# Designing a minibinder for a bacterial DUF302 domain-containing protein

The target, a DUF302 domain-containing protein: MSSHGIVRLESPYPFADTVQRLLAAFAEKSIKVFATIDQQAEARAVGLAMPPTTLIVFGNPKAGTPLMLANPQVGVDLPLKVLVCEPEPGQVAVFFTAASELVERHSLSPELAAGLVPAERLIAAVIGKSIGA

The starting design, a helical minibinder of 93 residues: SDEAVAQIRENLAIAFRWLRRSADGLPETLEELREAREELEEEGGEEAAEEVERLRLRARGFVDNIKNAIETIKVIIKTPAFRELLRRVLGEA

Co-folded model of the target and the binder:
């Protein structure tokens, strides 16, 4: 399912609904959303056309702070991000960096890495998928 | 400039292609939705109700895409580059 450490999941929901379901799930789990970046709107503001594309920047300081204390460079990849896009009408995809990729990239211990797994499981669950069964 | 006009042509093509594909998908989905609603009324059941909801959401998705494409076109036609394109089309022999 992943290519070069990026997981791609197909959403059965329309673009806007997929974004709202993710935001609602993060809110329900008390996961902070630092930013929601509507790339299509940003492109439109400068006269460029693109498909719907929104980046959600989110995190949990309880999980992220120990990681950054253990290895400050991991802060390049935190907070976590999930991208929702619709490259073709009716085909909505969700992308994010795999927890295993972050573990490998930053040589994270298994104990610290366990804190990254809940986010990807939550994202998959929101759109009716499972990762790693 | 020639480059700015070329950029505008490309961006309009992208927006219109998106609009066309979305507009094509909507009538097809509405037809399927009508059929699914008839099956739900005739037979009922959870599976029939889920199919109606799936199709309703898909139709809304195409409507949203049409609206977004129109918004993008509205911005593009207000740019100086688009005015230059129009000048070339309307005022050039």
């Amino acid at each position: 399912m992943s290519s070069h450490g990026i997981v791609r999941l197909e959403s059965p929901y329309p673009f806007a609904d997929t974004v709202q379901r993710l935001l609602a799930a993060f809110a329900e789990k008390s996961i902070k959303v630092f930013a929601t970046i509507d790339q299509q709107a940003e492109a439109r503001a400068v006269g460029l056309a693109m498909p719907p594309t929104t980046l959600i920047v989110f995190g949990n300081p309880k999980a992220g702070t120990p990681l950054m204390l253990a290895n400050p460079q991991v802060g390049v990849d935190l907070p976590l991000k999930v991208l929702v896009c619709e490259p073709e009408p009716g085909q909505v995809a969700v992308f994010f960096t795999a927890a295993s990729e972050l573990v490998e990239r930053h040589s994270l211990s298994p104990e610290l890495a366990a804190g990254l797994v809940p986010a990807e499981r939550l994202i998959a669950a929101v759109i009716g998928k499972s990762i790693g069964a | 400039s020639d480059e700015a006009v070329a950029q505008i042509r490309e961006n309009l093509a992208i927006a219109f292609r998106w609009l066309r594909r979305s507009a094509d998908g909507l009538p097809e989905t509405l037809e399927e939705l009508r059929e699914a609603r008839e099956e739900l009324e005739e037979e009922g059941g959870e599976e029939a109700a889920e199919e109606v909801e799936r199709l309703r959401l898909r139709a809304r998705g195409f409507v949203d895409n049409i609206k977004n494409a129109i918004e993008t076109i509205k911005v593009i036609i207000k740019t100086p580059a688009f005015r230059e394109l129009l000048r070339r089309v309307l005022g050039e022999a």

Every structure and binding effect described here is computed, and none is measured.

The site consists mostly of loops rich in proline. The binder's first helix lies against target L48, A49, P51 and P52 and the stretch from E86 to P89. Its second helix runs from target P14, past E86, P89 and G90, to A49 and the helical residue R44. Mutations are always in the binder, and each variant is built on the baseline, the best design so far.

## The two helices and the target's loops

Does the variant with W18N and R21T bind more tightly or more loosely than the starting design? Far more loosely, by prediction. In the first helix, W18 spreads its rings over target P51, P52 and E86 through P89, while R21 forms a salt bridge with target E88 and leans on P89. The variant cannot be placed reliably on the target, so its contacts are unknown. Two small polar side chains probably give up both the broad ring surface and the charge pair.

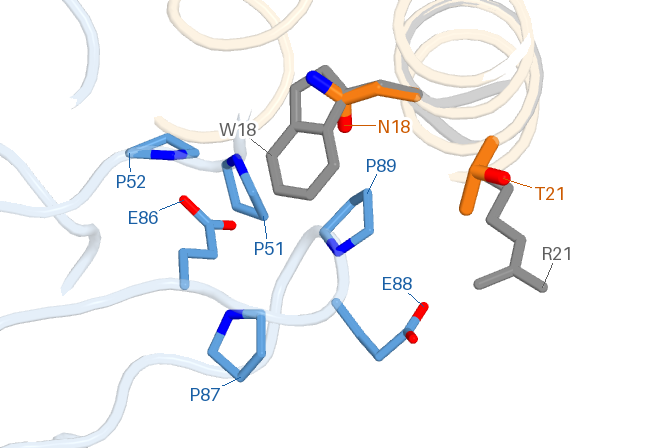
W18N and R21T beside target P51, P52 and E86 through P89, with old side chains in gray, new ones in orange and target residues in blue. Dashes in these pictures mark polar contacts in a single prediction; some don't hold up in repeat predictions, and the text doesn't count them.

Consider N65K with T72E. Does the pair raise, lower or preserve binding? It lowers predicted binding sharply. In the baseline's second helix, N65 hydrogen-bonds to target E86, and T72 hydrogen-bonds to target R44 while resting on A49. Both new charges look complementary on paper, yet no dependable complex emerges. Opposite charges also need suitable geometry, which these longer side chains may lack.

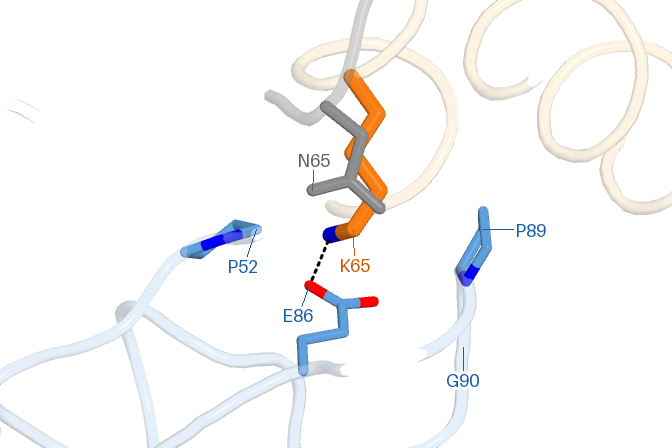
N65K near target P52, E86, P89 and G90.

After W18L, R21N and G61R, does binding go down? Yes, it is predicted to fall steeply, with no trustworthy placement. Leucine keeps position 18 hydrophobic but has no flat face for the target's prolines, and asparagine cannot replace the charge of R21. Arginine also adds bulk where G61 only grazes target P14. Any of the three could contribute.

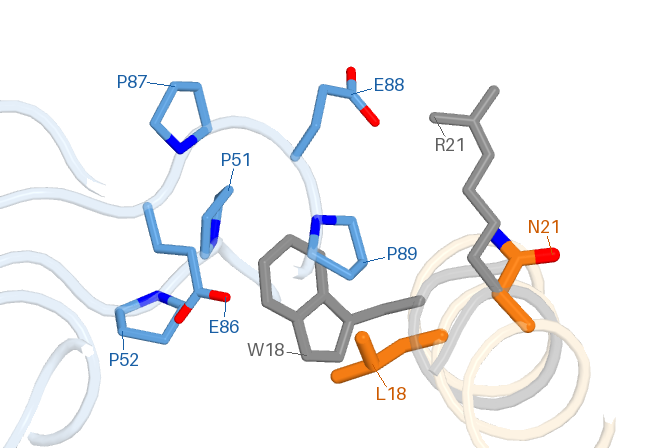
W18L and R21N, overlaid on the earlier design's pose, with target P51, P52 and E86 through P89.

Would Q7K with D64E hold the target more tightly or more loosely than the baseline does? Neither; modelled binding is about the same. Q7 rests against target L48, which K7 only brushes. D64 skims target A16, whereas E64 finds no lasting partner, and binder W18 loses its contact with target P87. These contacts seem to matter little, but with no gain the starting design remains the baseline.

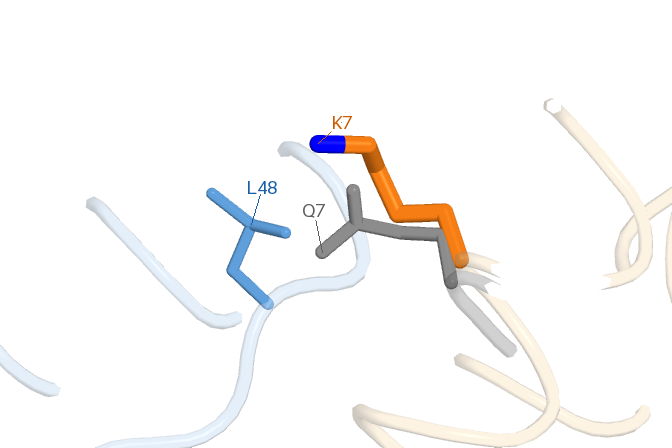
Q7K next to target L48.

## Around target L48, A49 and R44

Take N11L with A15L. Is binding raised, lowered or preserved? The computed binding is greatly lowered. In the first helix, N11 lies against target L48 and hydrogen-bonds to the backbone of A49, a residue that binder A15 just reaches. The variant's placement is uncertain, but a leucine side chain cannot make that hydrogen bond, and a second leucine may crowd the loop.

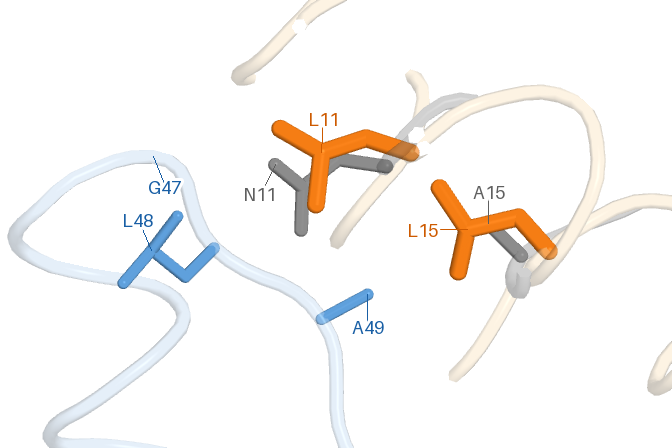
N11L and A15L facing target G47, L48 and A49.

Does binding drop with N11S, S22D and N65Y? Yes, the prediction drops a long way and offers no convincing complex. Serine may be too short to reach the target backbone as N11 does. S22, in glancing contact with target P89, becomes an acid near an already acidic stretch, and a bulky ring replaces the amide that bonds to target E86. Their effects cannot be separated.

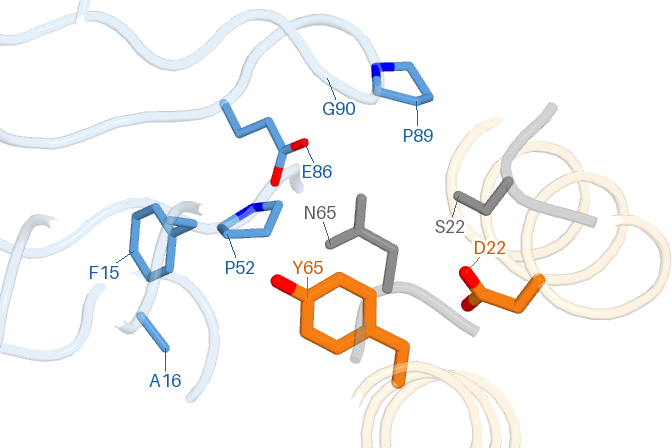
N65Y and S22D with target A16, P52, E86, P89 and G90.

Is a variant carrying N11Y, R21W and N68S a tighter or a looser binder? A much looser one, the calculation suggests, and its contacts are unresolved. Tyrosine may not fit where N11 meets the target backbone, and tryptophan cannot keep the salt bridge from position 21 to target E88. N68 has only faint contact with target Q40 and R44, so it has less to lose.

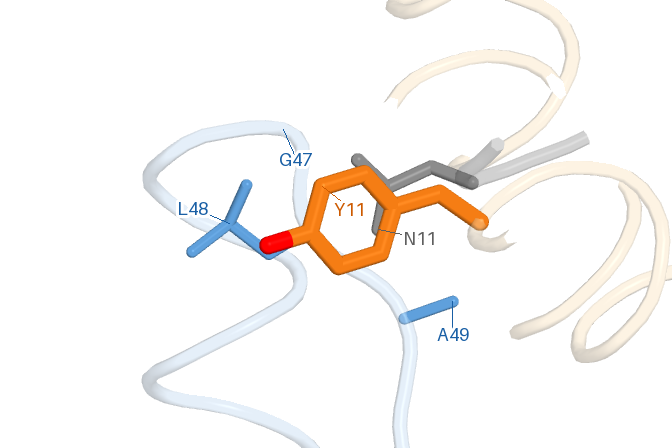
N11Y beside target G47, L48 and A49.

Consider I14V, D64H and N68E together. Do they strengthen, weaken or maintain binding? They weaken it in the model, though less severely. I14 sits against target A49, and the shorter valine may leave a gap. D64 and N68 lie at the fringe, the first near target A16 and the second near Q40 and R44. Without a reliable structure, no single mutation can be blamed.

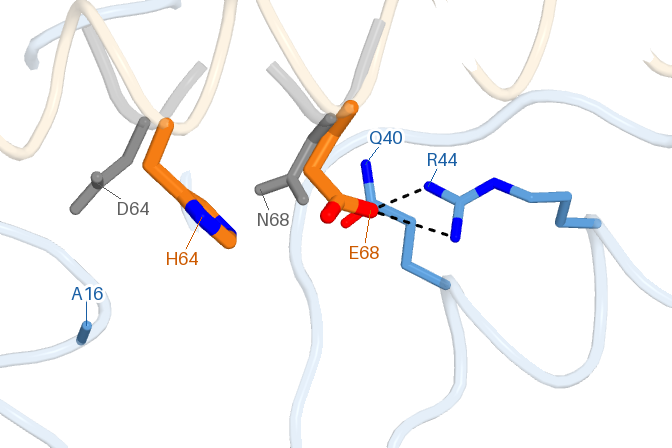
N68E and D64H near target A16, Q40 and R44.

With G61N and V75P, does binding decline? Yes, a large decline is predicted, with no well-defined complex. V75 presses against target R44. Proline lacks the backbone NH that a helix uses for hydrogen bonding, so it may distort the second helix there. Asparagine at 61 may also need more room than glycine leaves beside target P14.

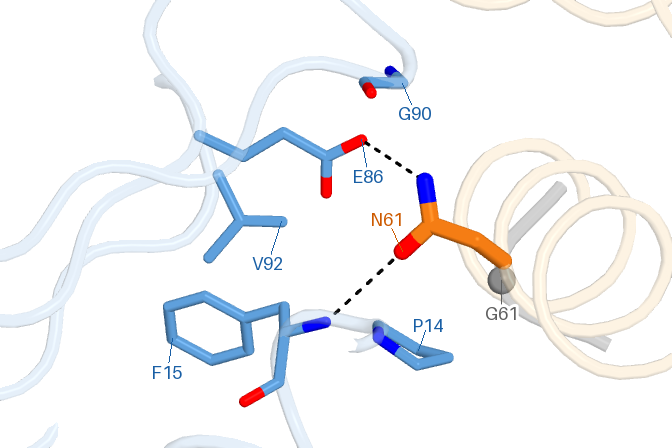
G61N among target P14, F15, E86, G90 and V92.

Do N65Y and T72L tighten or loosen the binder's hold? They are expected to loosen it greatly. The original side chains hydrogen-bond to target E86 and R44, respectively. Leucine could still cover target A49 but lacks threonine's hydroxyl, and tyrosine puts its own hydroxyl well beyond asparagine's reach. Lost hydrogen bonds are a possible cause, though the variant's contacts cannot be established.

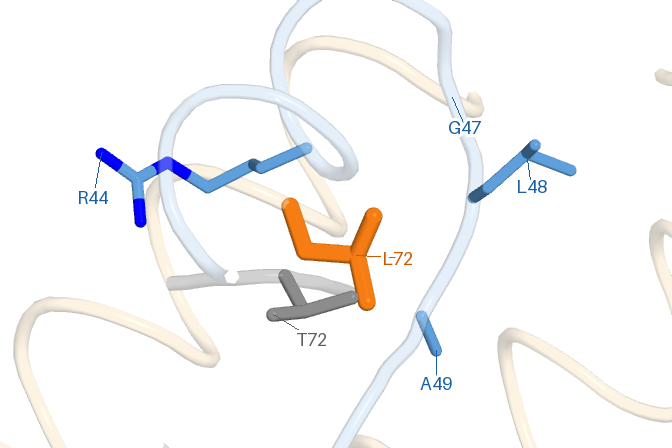
T72L beside target R44, G47, L48 and A49.

Now take N11Q with E39R. Does binding rise, fall or hold? It falls in the prediction, and the placement is unreliable. Binder E39 has no regular contact with the target. Glutamine keeps the amide of N11 but extends it by one carbon, perhaps overshooting the backbone of target A49, although an indirect effect of E39R remains possible. The baseline is still the starting design.

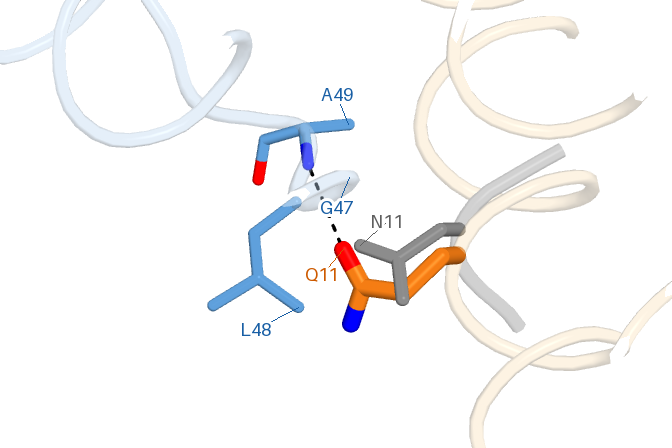
N11Q facing target G47, L48 and A49.

## The target's prolines and their charged neighbors

After R58W, N65D and E71K, does binding go down? No, predicted binding goes up, and all three mutations enter the baseline. In the second helix, R58 merely grazes target P14. W58 lies against target P12, Y13, P14, G90 and V92 and hydrogen-bonds to the backbone of P12. Tryptophan suits such a patch, offering a wide nonpolar surface with a hydrogen-bond donor on its edge.

The other two changes look less favorable. D65 trades a hydrogen bond for a like charge near target E86, and K71, while still resting on target R44, brings two positive charges together. The tryptophan plausibly outweighs these costs, but it is not tested alone.

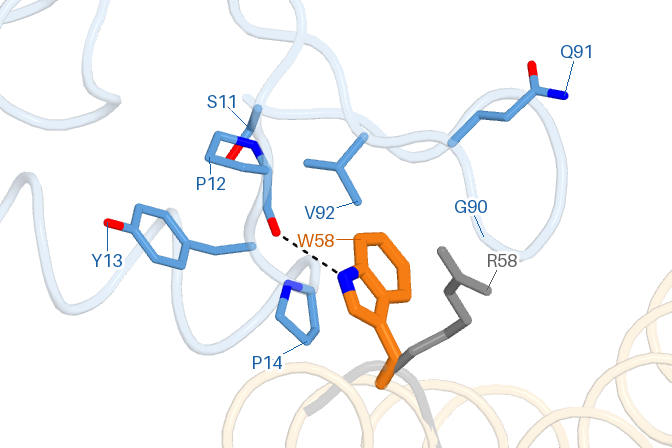
R58W with target P12, Y13, P14, G90 and V92.

Does a variant with W18H and R21K bind more tightly or more loosely than this new baseline? More loosely, as modelled, so it is set aside. W18 covers target P51, P52, E86, E88 and P89, whereas the smaller H18 keeps only P51. K21 retains both the salt bridge to target E88 and the contact with P89, which points to the shrunken ring as the likelier cause.

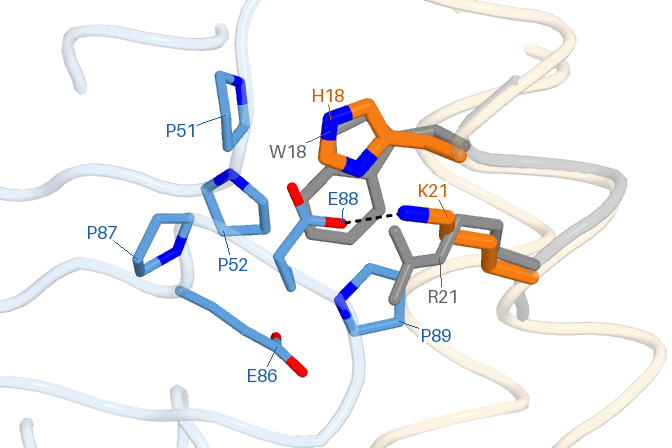
W18H and R21K beside target P51, P52 and E86 through P89.

Consider R21K with N68E. Does this pairing raise, lower or preserve binding? It raises computed binding, and both mutations are carried forward. K21 again makes the same contacts as arginine. Where N68 hardly reaches target Q40 and R44, E68 forms a salt bridge and a backbone hydrogen bond with R44, a plausible source of the gain. Each mutation has already appeared in a variant that fared worse, so a poor combination need not rule out its members.

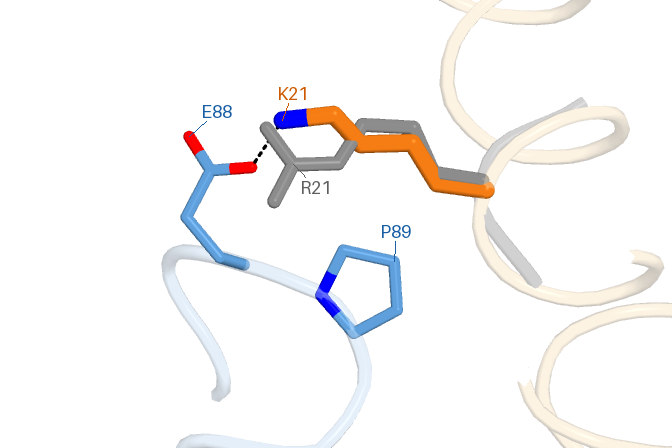
R21K next to target E88 and P89.

Is binding reduced by W58F, F62D and D64S? Yes, it is predicted to be heavily reduced, and the baseline stays. No credible complex is available to inspect. Phenylalanine is smaller than W58 and cannot donate its hydrogen bond to target P12. Aspartate puts a charge where F62 covers target P89 and G90, which is probably costly on a nonpolar surface near acidic residues. D64 has only a marginal contact with target A16 to give up.

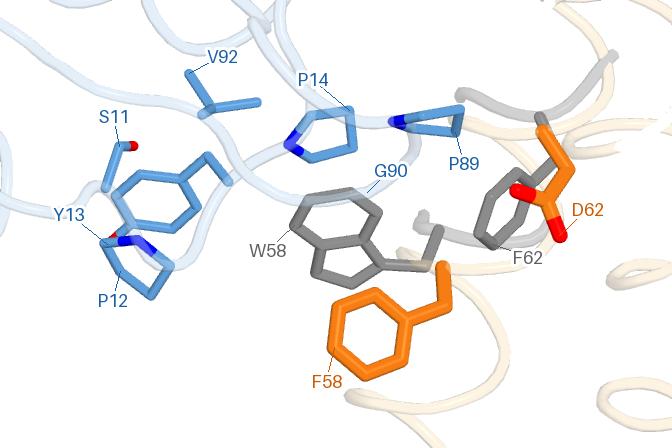
W58F and F62D with target P12, Y13, P14, P89, G90 and V92.

Would W18Y, G25R and V89N make binding tighter or looser? Tighter, by prediction, and all three join the baseline. Y18 keeps tryptophan's contacts with target P51, P52, E88 and P89, and now hydrogen-bonds to the backbone of E86. G25 has no consistent partner, but R25 reaches from the first helix to hydrogen-bond with the backbone of target P89. Binder position 89, in the third helix, makes no stable target contact before or after, so contacts cannot explain any part it plays. Either new hydrogen bond may contribute.

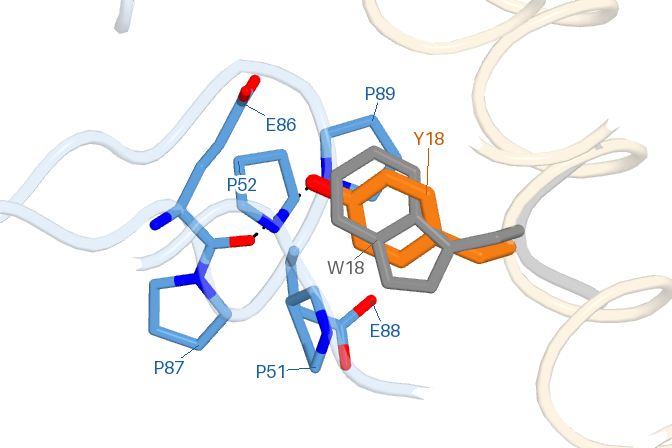
W18Y beside target P51, P52 and E86 through P89.

## The whole interface

The best design carries W18Y, R21K, G25R, R58W, N65D, N68E, E71K and V89N. It is predicted to bind far better than the starting design, and its interface is modelled with confidence.

Its sequence: SDEAVAQIRENLAIAFRYLRKSADRLPETLEELREAREELEEEGGEEAAEEVERLRLWARGFVDDIKEAIKTIKVIIKTPAFRELLRRNLGEA

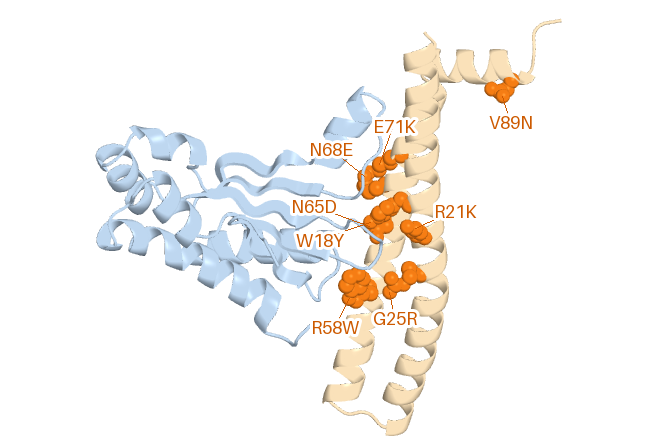
The final complex, with the target in pale blue, the binder in pale orange and side chains that differ from the start as orange spheres.

What does this target want from a binder? The predictions favor aromatic side chains against its proline-rich loops: tyrosine or tryptophan at binder position 18, tryptophan at 58 and phenylalanine at 62. They also favor hydrogen bonds to the target's backbone, as made by binder N11, Y18, R25 and W58. Around these sit a positive side chain at 21 for target E88, and glutamate at 68 and threonine at 72 for target R44. Binder I14, L57 and V75 supply further nonpolar contact.

The predictions disfavor variants that replace N11, put a small or nonaromatic residue at 18, remove the charge at 21, place an acid at 62, enlarge G61 or T72, or put proline in the second helix. Binder D65 and K71 may simply be passengers. Because every variant combines mutations, each preference at a single position remains an inference.